# A minibinder against a Burkholderiales N-acetyltransferase

An exposed phenylalanine, lying beside a glycine-rich loop at the start of a helix, marked the binding site on this N-acetyltransferase from Burkholderiales. A 75-residue minibinder faced the site with a β-sheet. All structures and binding effects described here were predicted by a model, and experiments might show something different.

Target sequence: MEVTDNPQRQQFELRLDGQVAAIAQYRLQGDTIYFTHTEVQPGHEGQGLGSKIAKGALDNVKGRNLQVVAQCEFIAGYIAKHPEYGALLVK

Starting binder: QIVVYPPVREEEDDEEWYEYTFRITVDGVSYGFLSLVKPDISSVDMSRRTPDGVLFVRADFRDGEITGIDVERRR

Backbone model:
Amino acid sequence: MEVTDNPQRQQFELRLDGQVAAIAQYRLQGDTIYFTHTEVQPGHEGQGLGSKIAKGALDNVKGRNLQVVAQCEFIAGYIAKHPEYGALLVK
Amino acid sequence: QIVVYPPVREEEDDEEWYEYTFRITVDGVSYGFLSLVKPDISSVDMSRRTPDGVLFVRADFRDGEITGIDVERRR
Repeated sequence: MEVTDNPQRQQFELRLDGQVAAIAQYRLQGDTIYFTHTEVQPGHEGQGLGSKIAKGALDNVKGRNLQVVAQCEFIAGYIAKHPEYGALLVK
Repeated sequence: QIVVYPPVREEEDDEEWYEYTFRITVDGVSYGFLSLVKPDISSVDMSRRTPDGVLFVRADFRDGEITGIDVERRR
């Protein structure tokens, strides 16, 4: 299970067996990343992949010293659940 | 058409947060939605931009279980 950044499509992608199973879409402006939409692809529902892609995306962002705006409710909720990512949020 | 999938908790999770996935088909197009909720929440509102406007979704909860989903499309 692997989460990678796809800047051409402006989204993080979670792959299972070489197939994209979940995405977290974003817009990047300067040092601020705006998460806009998160979804699990058809056929991959009900397996907790939303939380896994949120974790992978936020770990990537943290490693790049980017600031986060959570316009996507799922990402906002994930940060509320995992307050270790709270320092990334723009006030 | 609305399909709701069984909720999932993160591995080794001390907190009662549930990840819900559901899929809504409108005019033959399928849209996936995610929600991460605690058992005490009663509803969430979500939206998704589509080519014809915005799809608004309200999921209602009781004790961590979905009790209803309303879908509205606005231009």

That phenylalanine, target F74, met binder E19, L34 and L36. The target's glycine-rich loop, E45 to G48, led from a strand carrying H37 to V40 into a helix whose first turn held G50 and S51. Farther along the F74 helix stood target K81.

All mutations were made in the binder. Each variant was compared with its parent, the best design up to that point.

## The glycine-rich loop and the neighbouring helices

The first variant, E19N with D45K, was predicted to bind more weakly. Binder E19 had hydrogen-bonded to the backbone of target G50 and S51 and to the S51 side chain. A carboxylate suits the first turn of a helix, where backbone NH groups lack partners. The shorter, neutral asparagine kept the side-chain bond but lost those to the backbone, a plausible cause of the decline. Binder position 45 only grazed target E73 with either residue.

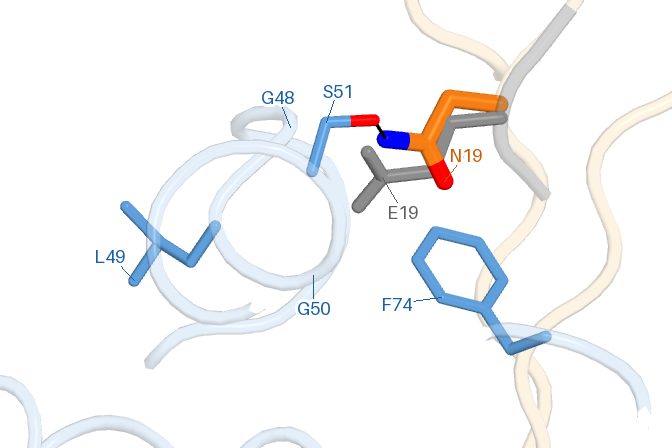
E19N beside target G50, S51 and F74, with the old side chain in gray, the new one in orange and target residues in blue. Only one of the repeated predictions is pictured each time, with dashes for its possible hydrogen bonds; a bond that most other predictions lack is treated as absent in the text.

With W17D and G32T, computed binding went down. Binder W17 had lain against target A80 and K81; aspartate formed a salt bridge to K81 but left A80. Threonine at binder position 32 brushed target V40 and E45, while binder R23 lost its hold on the target's V40 backbone and P42. Either the missing aromatic surface or crowding near R23 could have been responsible.

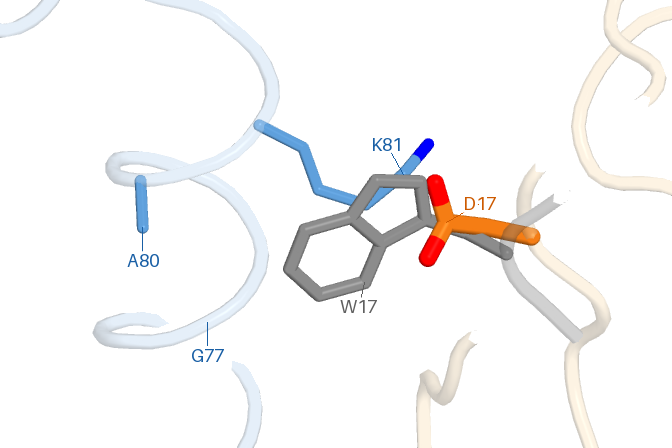
W17D with target G77, A80 and K81.

V8S together with R23V was predicted to be severely damaging. In the parent, binder V8 covered target G46 to G48, while binder R23 bonded to the backbone of target V40, leaned on P42 and paired with E45. The variant could not be placed reliably on the target, so the loss of these loop contacts was only a likely explanation.

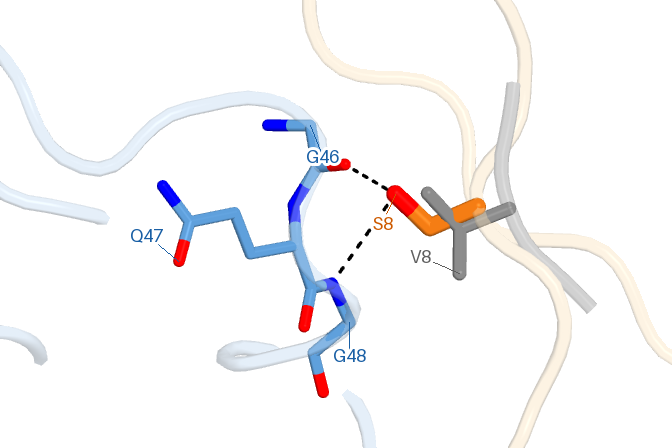
V8S with target G46, Q47 and G48.

The conservative pair D13E and E19Q was predicted to impair binding. Glutamine matched glutamate in length and kept most of its contacts, but lost the bond to the backbone of target S51, suggesting that charge mattered as well as reach. Binder position 13 also lost its salt bridge to target K81, so the cost may have been shared.

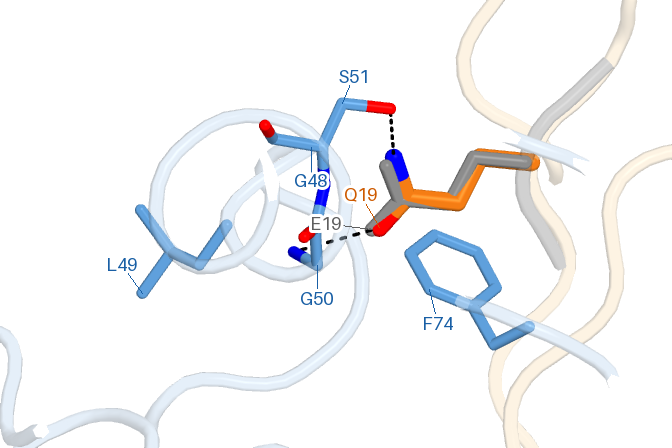
E19Q with target G48 to S51 and F74.

The variant carrying T21D and D45S was predicted to bind more tightly, and it became the parent. Binder D21 rested against target E45 as threonine had, and binder S45 stayed at the fringe of target E73. Binder V8 and E10 actually lost contacts, so the interface offered no clear explanation for the gain.

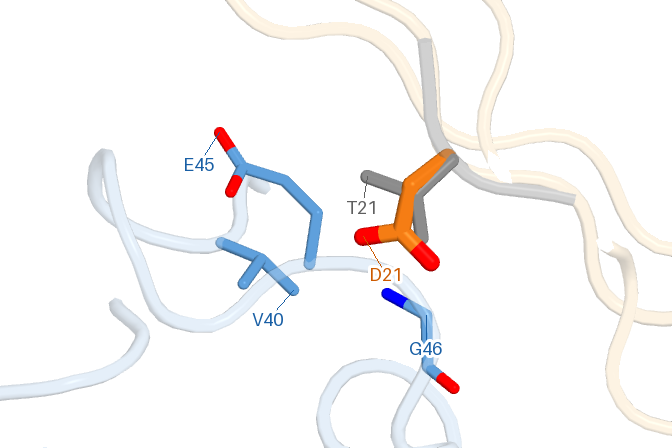
T21D with target V40, E45 and G46.

For E19D with R48L, the predicted effect was negative. Aspartate retained the charge and the bonds to target S51, but no longer reached G48 or G50. Binder R48 had hydrogen-bonded to target H37 and formed a salt bridge with E39, whereas leucine merely touched H37. Both mutations thus removed polar interactions that probably helped position the binder.

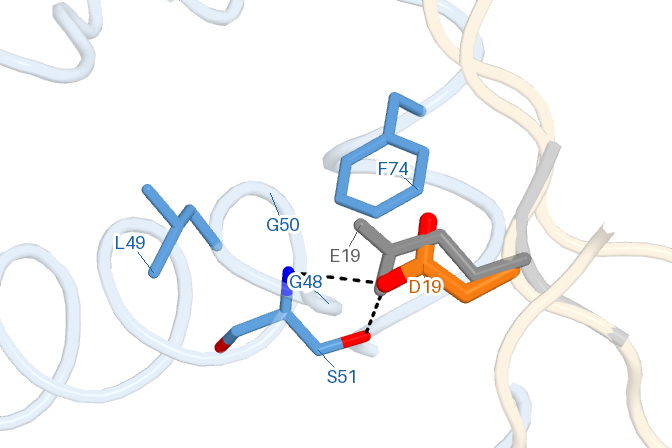
E19D with target G48, G50, S51 and F74.

Combining W17Y, E19H and R48I sent computed binding sharply down. Histidine still bonded to the backbone of target G50 and S51, but lost F74 and the bond to the S51 hydroxyl. Tyrosine fell short of target A80, and isoleucine made no lasting contact with the target. The size of the drop may have reflected losses in several parts of the site at once.

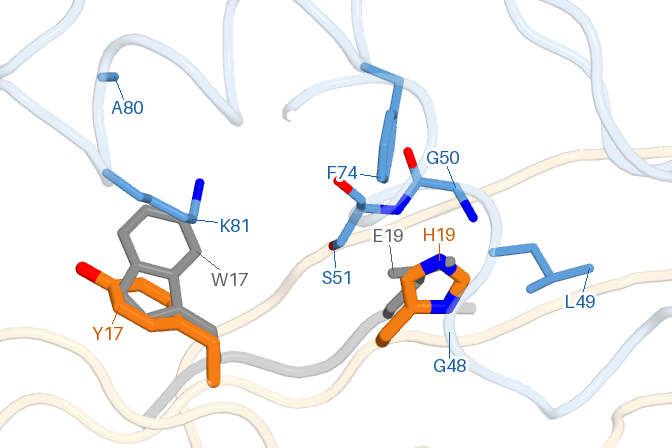
E19H and W17Y with target G50, S51, F74, A80 and K81.

Y5H, paired with the reversion S45D, was predicted to weaken binding. Histidine lay against target E45 as tyrosine had, and binder position 45 remained marginal to target E73. The contacts did not account for this result.

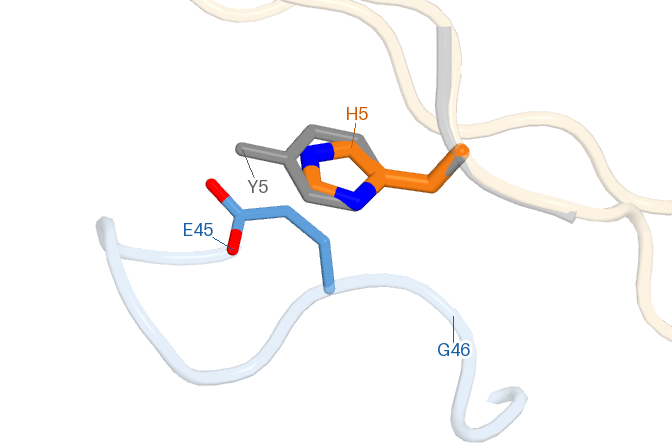
Y5H with target E45 and G46.

## The helix face from F74 to K81

R23M with L36A was predicted to impair binding greatly. Binder L36 had covered target F74, Y78 and K81, whose rings and long aliphatic stem suit a leucine. Alanine offered much less surface, and methionine could not replace the salt bridge from binder R23 to target E45. No dependable complex emerged to show which loss mattered more.

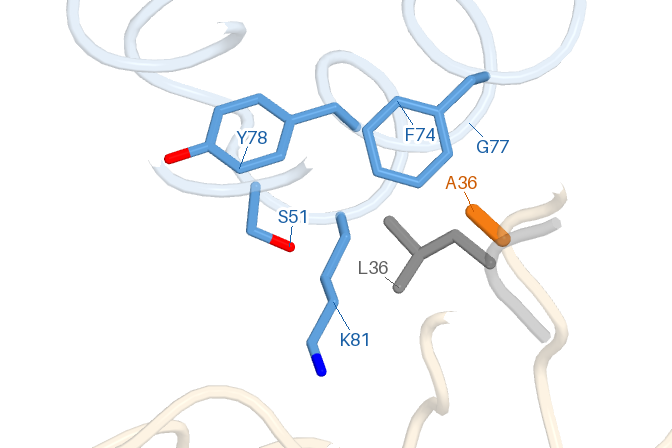
L36A with target F74, G77, Y78 and K81.

With E10Y and S35A, computed binding went up, and both mutations were carried forward. Binder position 10 exchanged a salt bridge to target K81 for packing against the same residue; an aromatic ring can lie favorably along a lysine's methylene groups. Binder position 35 only skimmed target F74 before and after, but a contribution from alanine could not be excluded.

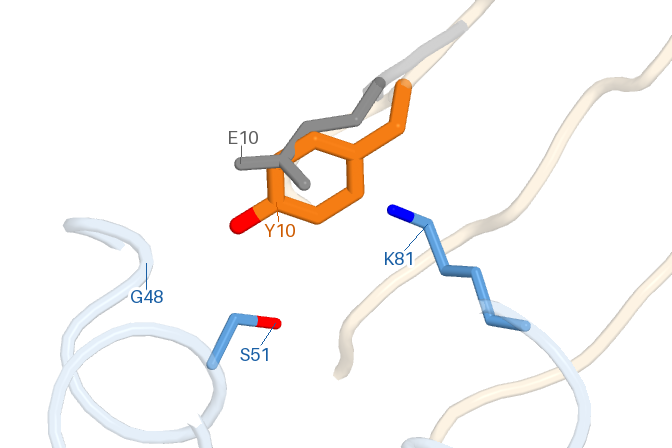
E10Y with target G48, S51 and K81.

L34A with S45D was predicted to be advantageous, giving a new parent. Leucine had touched target T38, E39, V40, G50 and F74, while alanine kept only F74. However, binder G32 gained a backbone hydrogen bond to target H37, and binder F33 settled against that histidine. The smaller side chain may have let the binder strand approach the target strand, although its effect was not separated from that of D45, which remained peripheral.

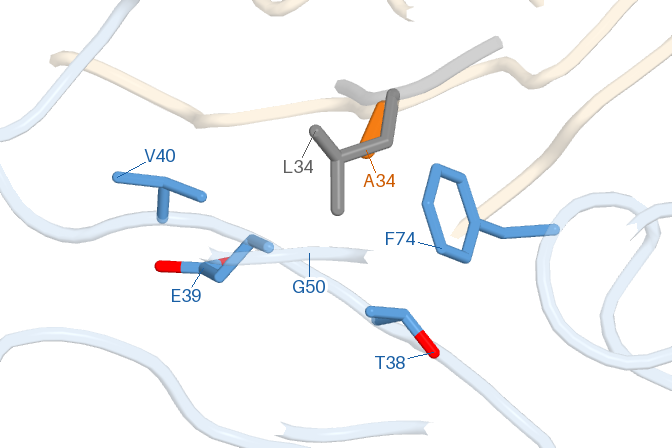
L34A with target T38, E39, V40, G50 and F74.

The variant with P6R, Y10V and A34P was predicted to bind more weakly. Proline recovered most of the former leucine's contacts, yet the bond from binder G32 to target H37 disappeared. Proline lacks a backbone NH and fits poorly in strands, so it may have distorted this edge. Meanwhile, valine still touched target K81, and arginine hardly met target G46.

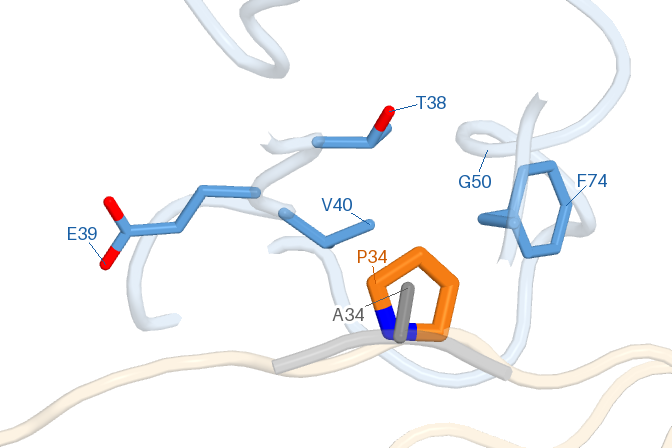
A34P with target T38, V40, G50 and F74.

The predicted effect of Y5R, Y10V and W17D together was strongly negative. Binder position 5 lost target E45, and position 10 shifted from target K81 to G46 and G48. Aspartate again paired with target K81, but binder L36 lost that lysine and binder R23 lost its salt bridge to target E45. A new charge pair apparently could not compensate for removing the aromatic side chains.

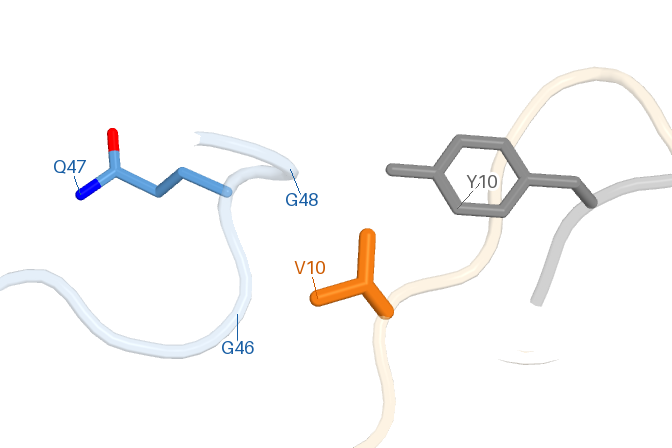
Y10V with target G46, Q47 and G48, the old binder laid onto the new pose.

## The H37 strand and its surroundings

E16V, R48K and F61L were jointly predicted to improve binding, and all three entered the parent. Lysine preserved the salt bridge to target E39 and the packing with H37, while its hydrogen bond went to target Q25 instead of H37. Binder S47 also gained a backbone hydrogen bond to target H37. Binder positions 16 and 61 had no persistent target contact, making lysine the most direct explanation, though they could have acted through the fold.

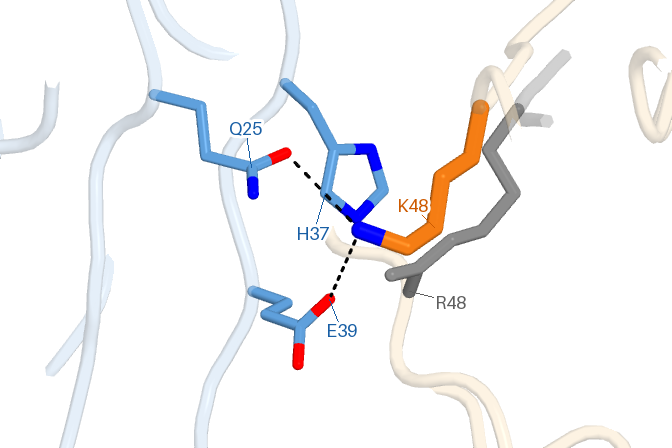
R48K with target Q25, H37 and E39.

With G32S and A35S, the binder was predicted to bind far more weakly, and its position on the target became uncertain. Binder G32 had supplied a backbone bond to target H37, where even a small side chain might have obstructed close approach. A35S restored the original serine at the margin of target F74, and its share of the effect was unknown.

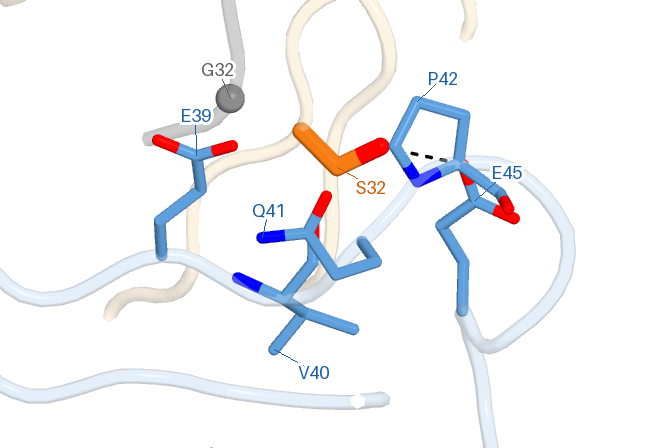
G32S with target E39 to P42 and E45.

Computed binding fell steeply with Y5M and F33H. The parent's Y5 and F33 had rested against target E45 and H37, respectively. Removing one ring and making the other more polar may have loosened both patches, but there was no trustworthy bound structure in which to check.

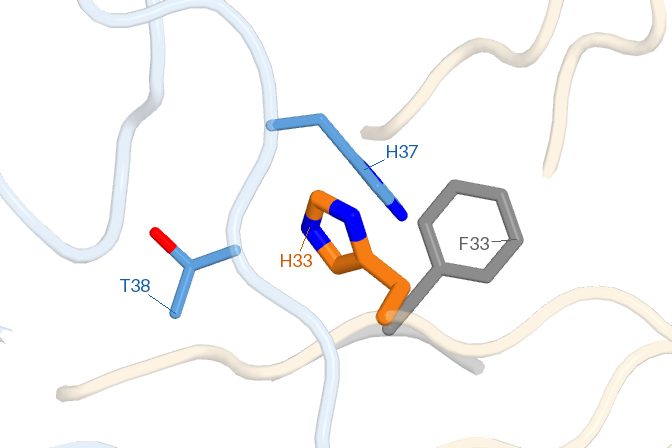
F33H with target H37 and T38.

## Around G50 and the E45 loop

E19D with A34R was predicted to be highly damaging, and the binding geometry was left unresolved. Aspartate had earlier fallen short of target G50. Arginine, in addition, put a long charged chain where alanine had sat against target F74, probably crowding the interface.

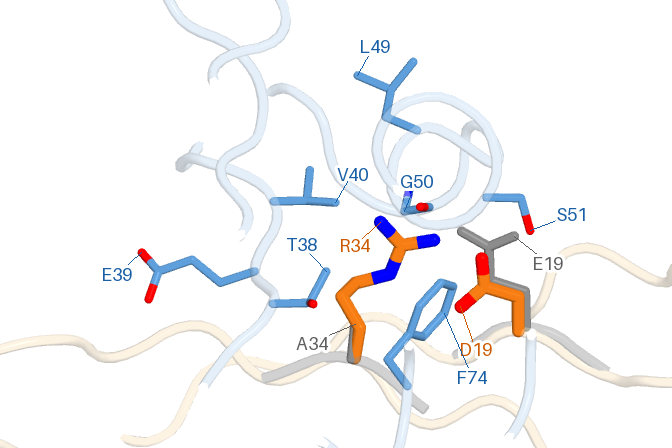
E19D and A34R with target T38 to V40, G50, S51 and F74, the variant laid onto the parent's pose.

For E19K with R23V, the predicted effect was large and negative. Lysine brought positive charge to a position facing the backbone NH groups of target G50 and S51, and valine could reproduce neither arginine's bond to target V40 nor its pairing with E45. This reading rested on the parent's contacts, since the variant found no convincing placement.

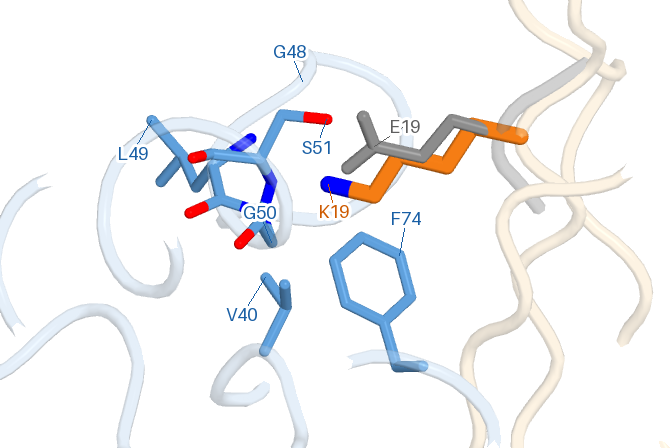
E19K with target G48 to S51 and F74, the variant laid onto the parent's pose.

E12F, D21F and G32W together were predicted to impair binding severely, again without a reliable complex. In the parent, binder E12 paired with target K81, D21 touched target V40 and E45 and bonded to the G46 backbone, and G32 bonded to target H37. Large rings presumably disrupted these polar interactions and took up too much room.

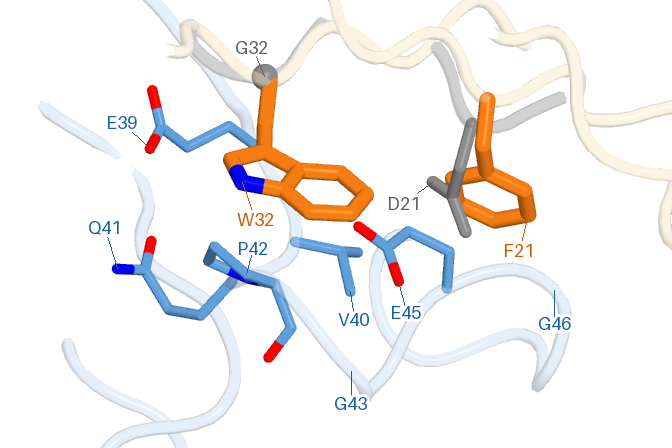
D21F and G32W with target E39 to G43, E45 and G46, the variant laid onto the parent's pose.

## The interface as a whole

The best design was the variant that introduced E16V, R48K and F61L. It also carried E10Y, T21D, L34A and S35A, with position 45 back at its original aspartate. It was predicted to bind much more tightly than the starting binder, and its interface was modelled with confidence.

Final binder: QIVVYPPVRYEEDDEVWYEYDFRITVDGVSYGFAALVKPDISSVDMSKRTPDGVLFVRADLRDGEITGIDVERRR

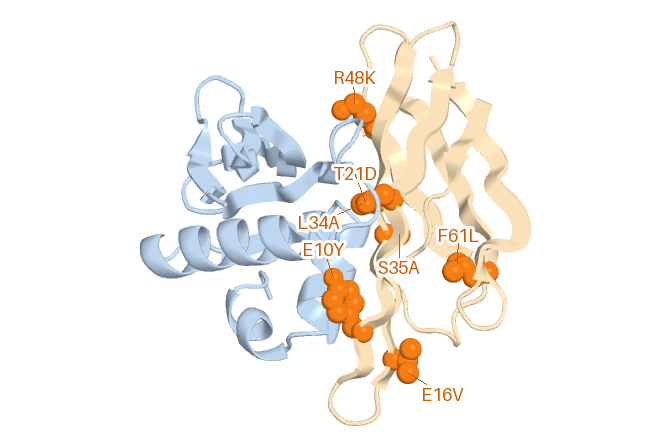
The whole final complex, with the target in pale blue, the binder in pale orange and side chains that differ from the start as orange spheres.

Because mutations always came in groups, the preferences of single positions remained inferences. Most consistently, the predictions favored glutamate at binder position 19, with the length and charge to cap the target helix at G50 and S51, and arginine at position 23 to engage target V40, P42 and E45. Along the target's F74 to K81 face, they favored aromatic and aliphatic surface from binder Y10, W17 and L36. Binder Y5, V8 and D21 lined the glycine-rich loop.

Beside the target's H37 strand, the predictions favored small residues at binder positions 32 and 34, with phenylalanine between them, and a positive side chain at position 48 to meet target E39. They disfavored variants that shortened, neutralized or reversed the charge of binder E19, replaced R23, traded W17 for a smaller residue, added a side chain at position 32, or put proline or arginine at position 34.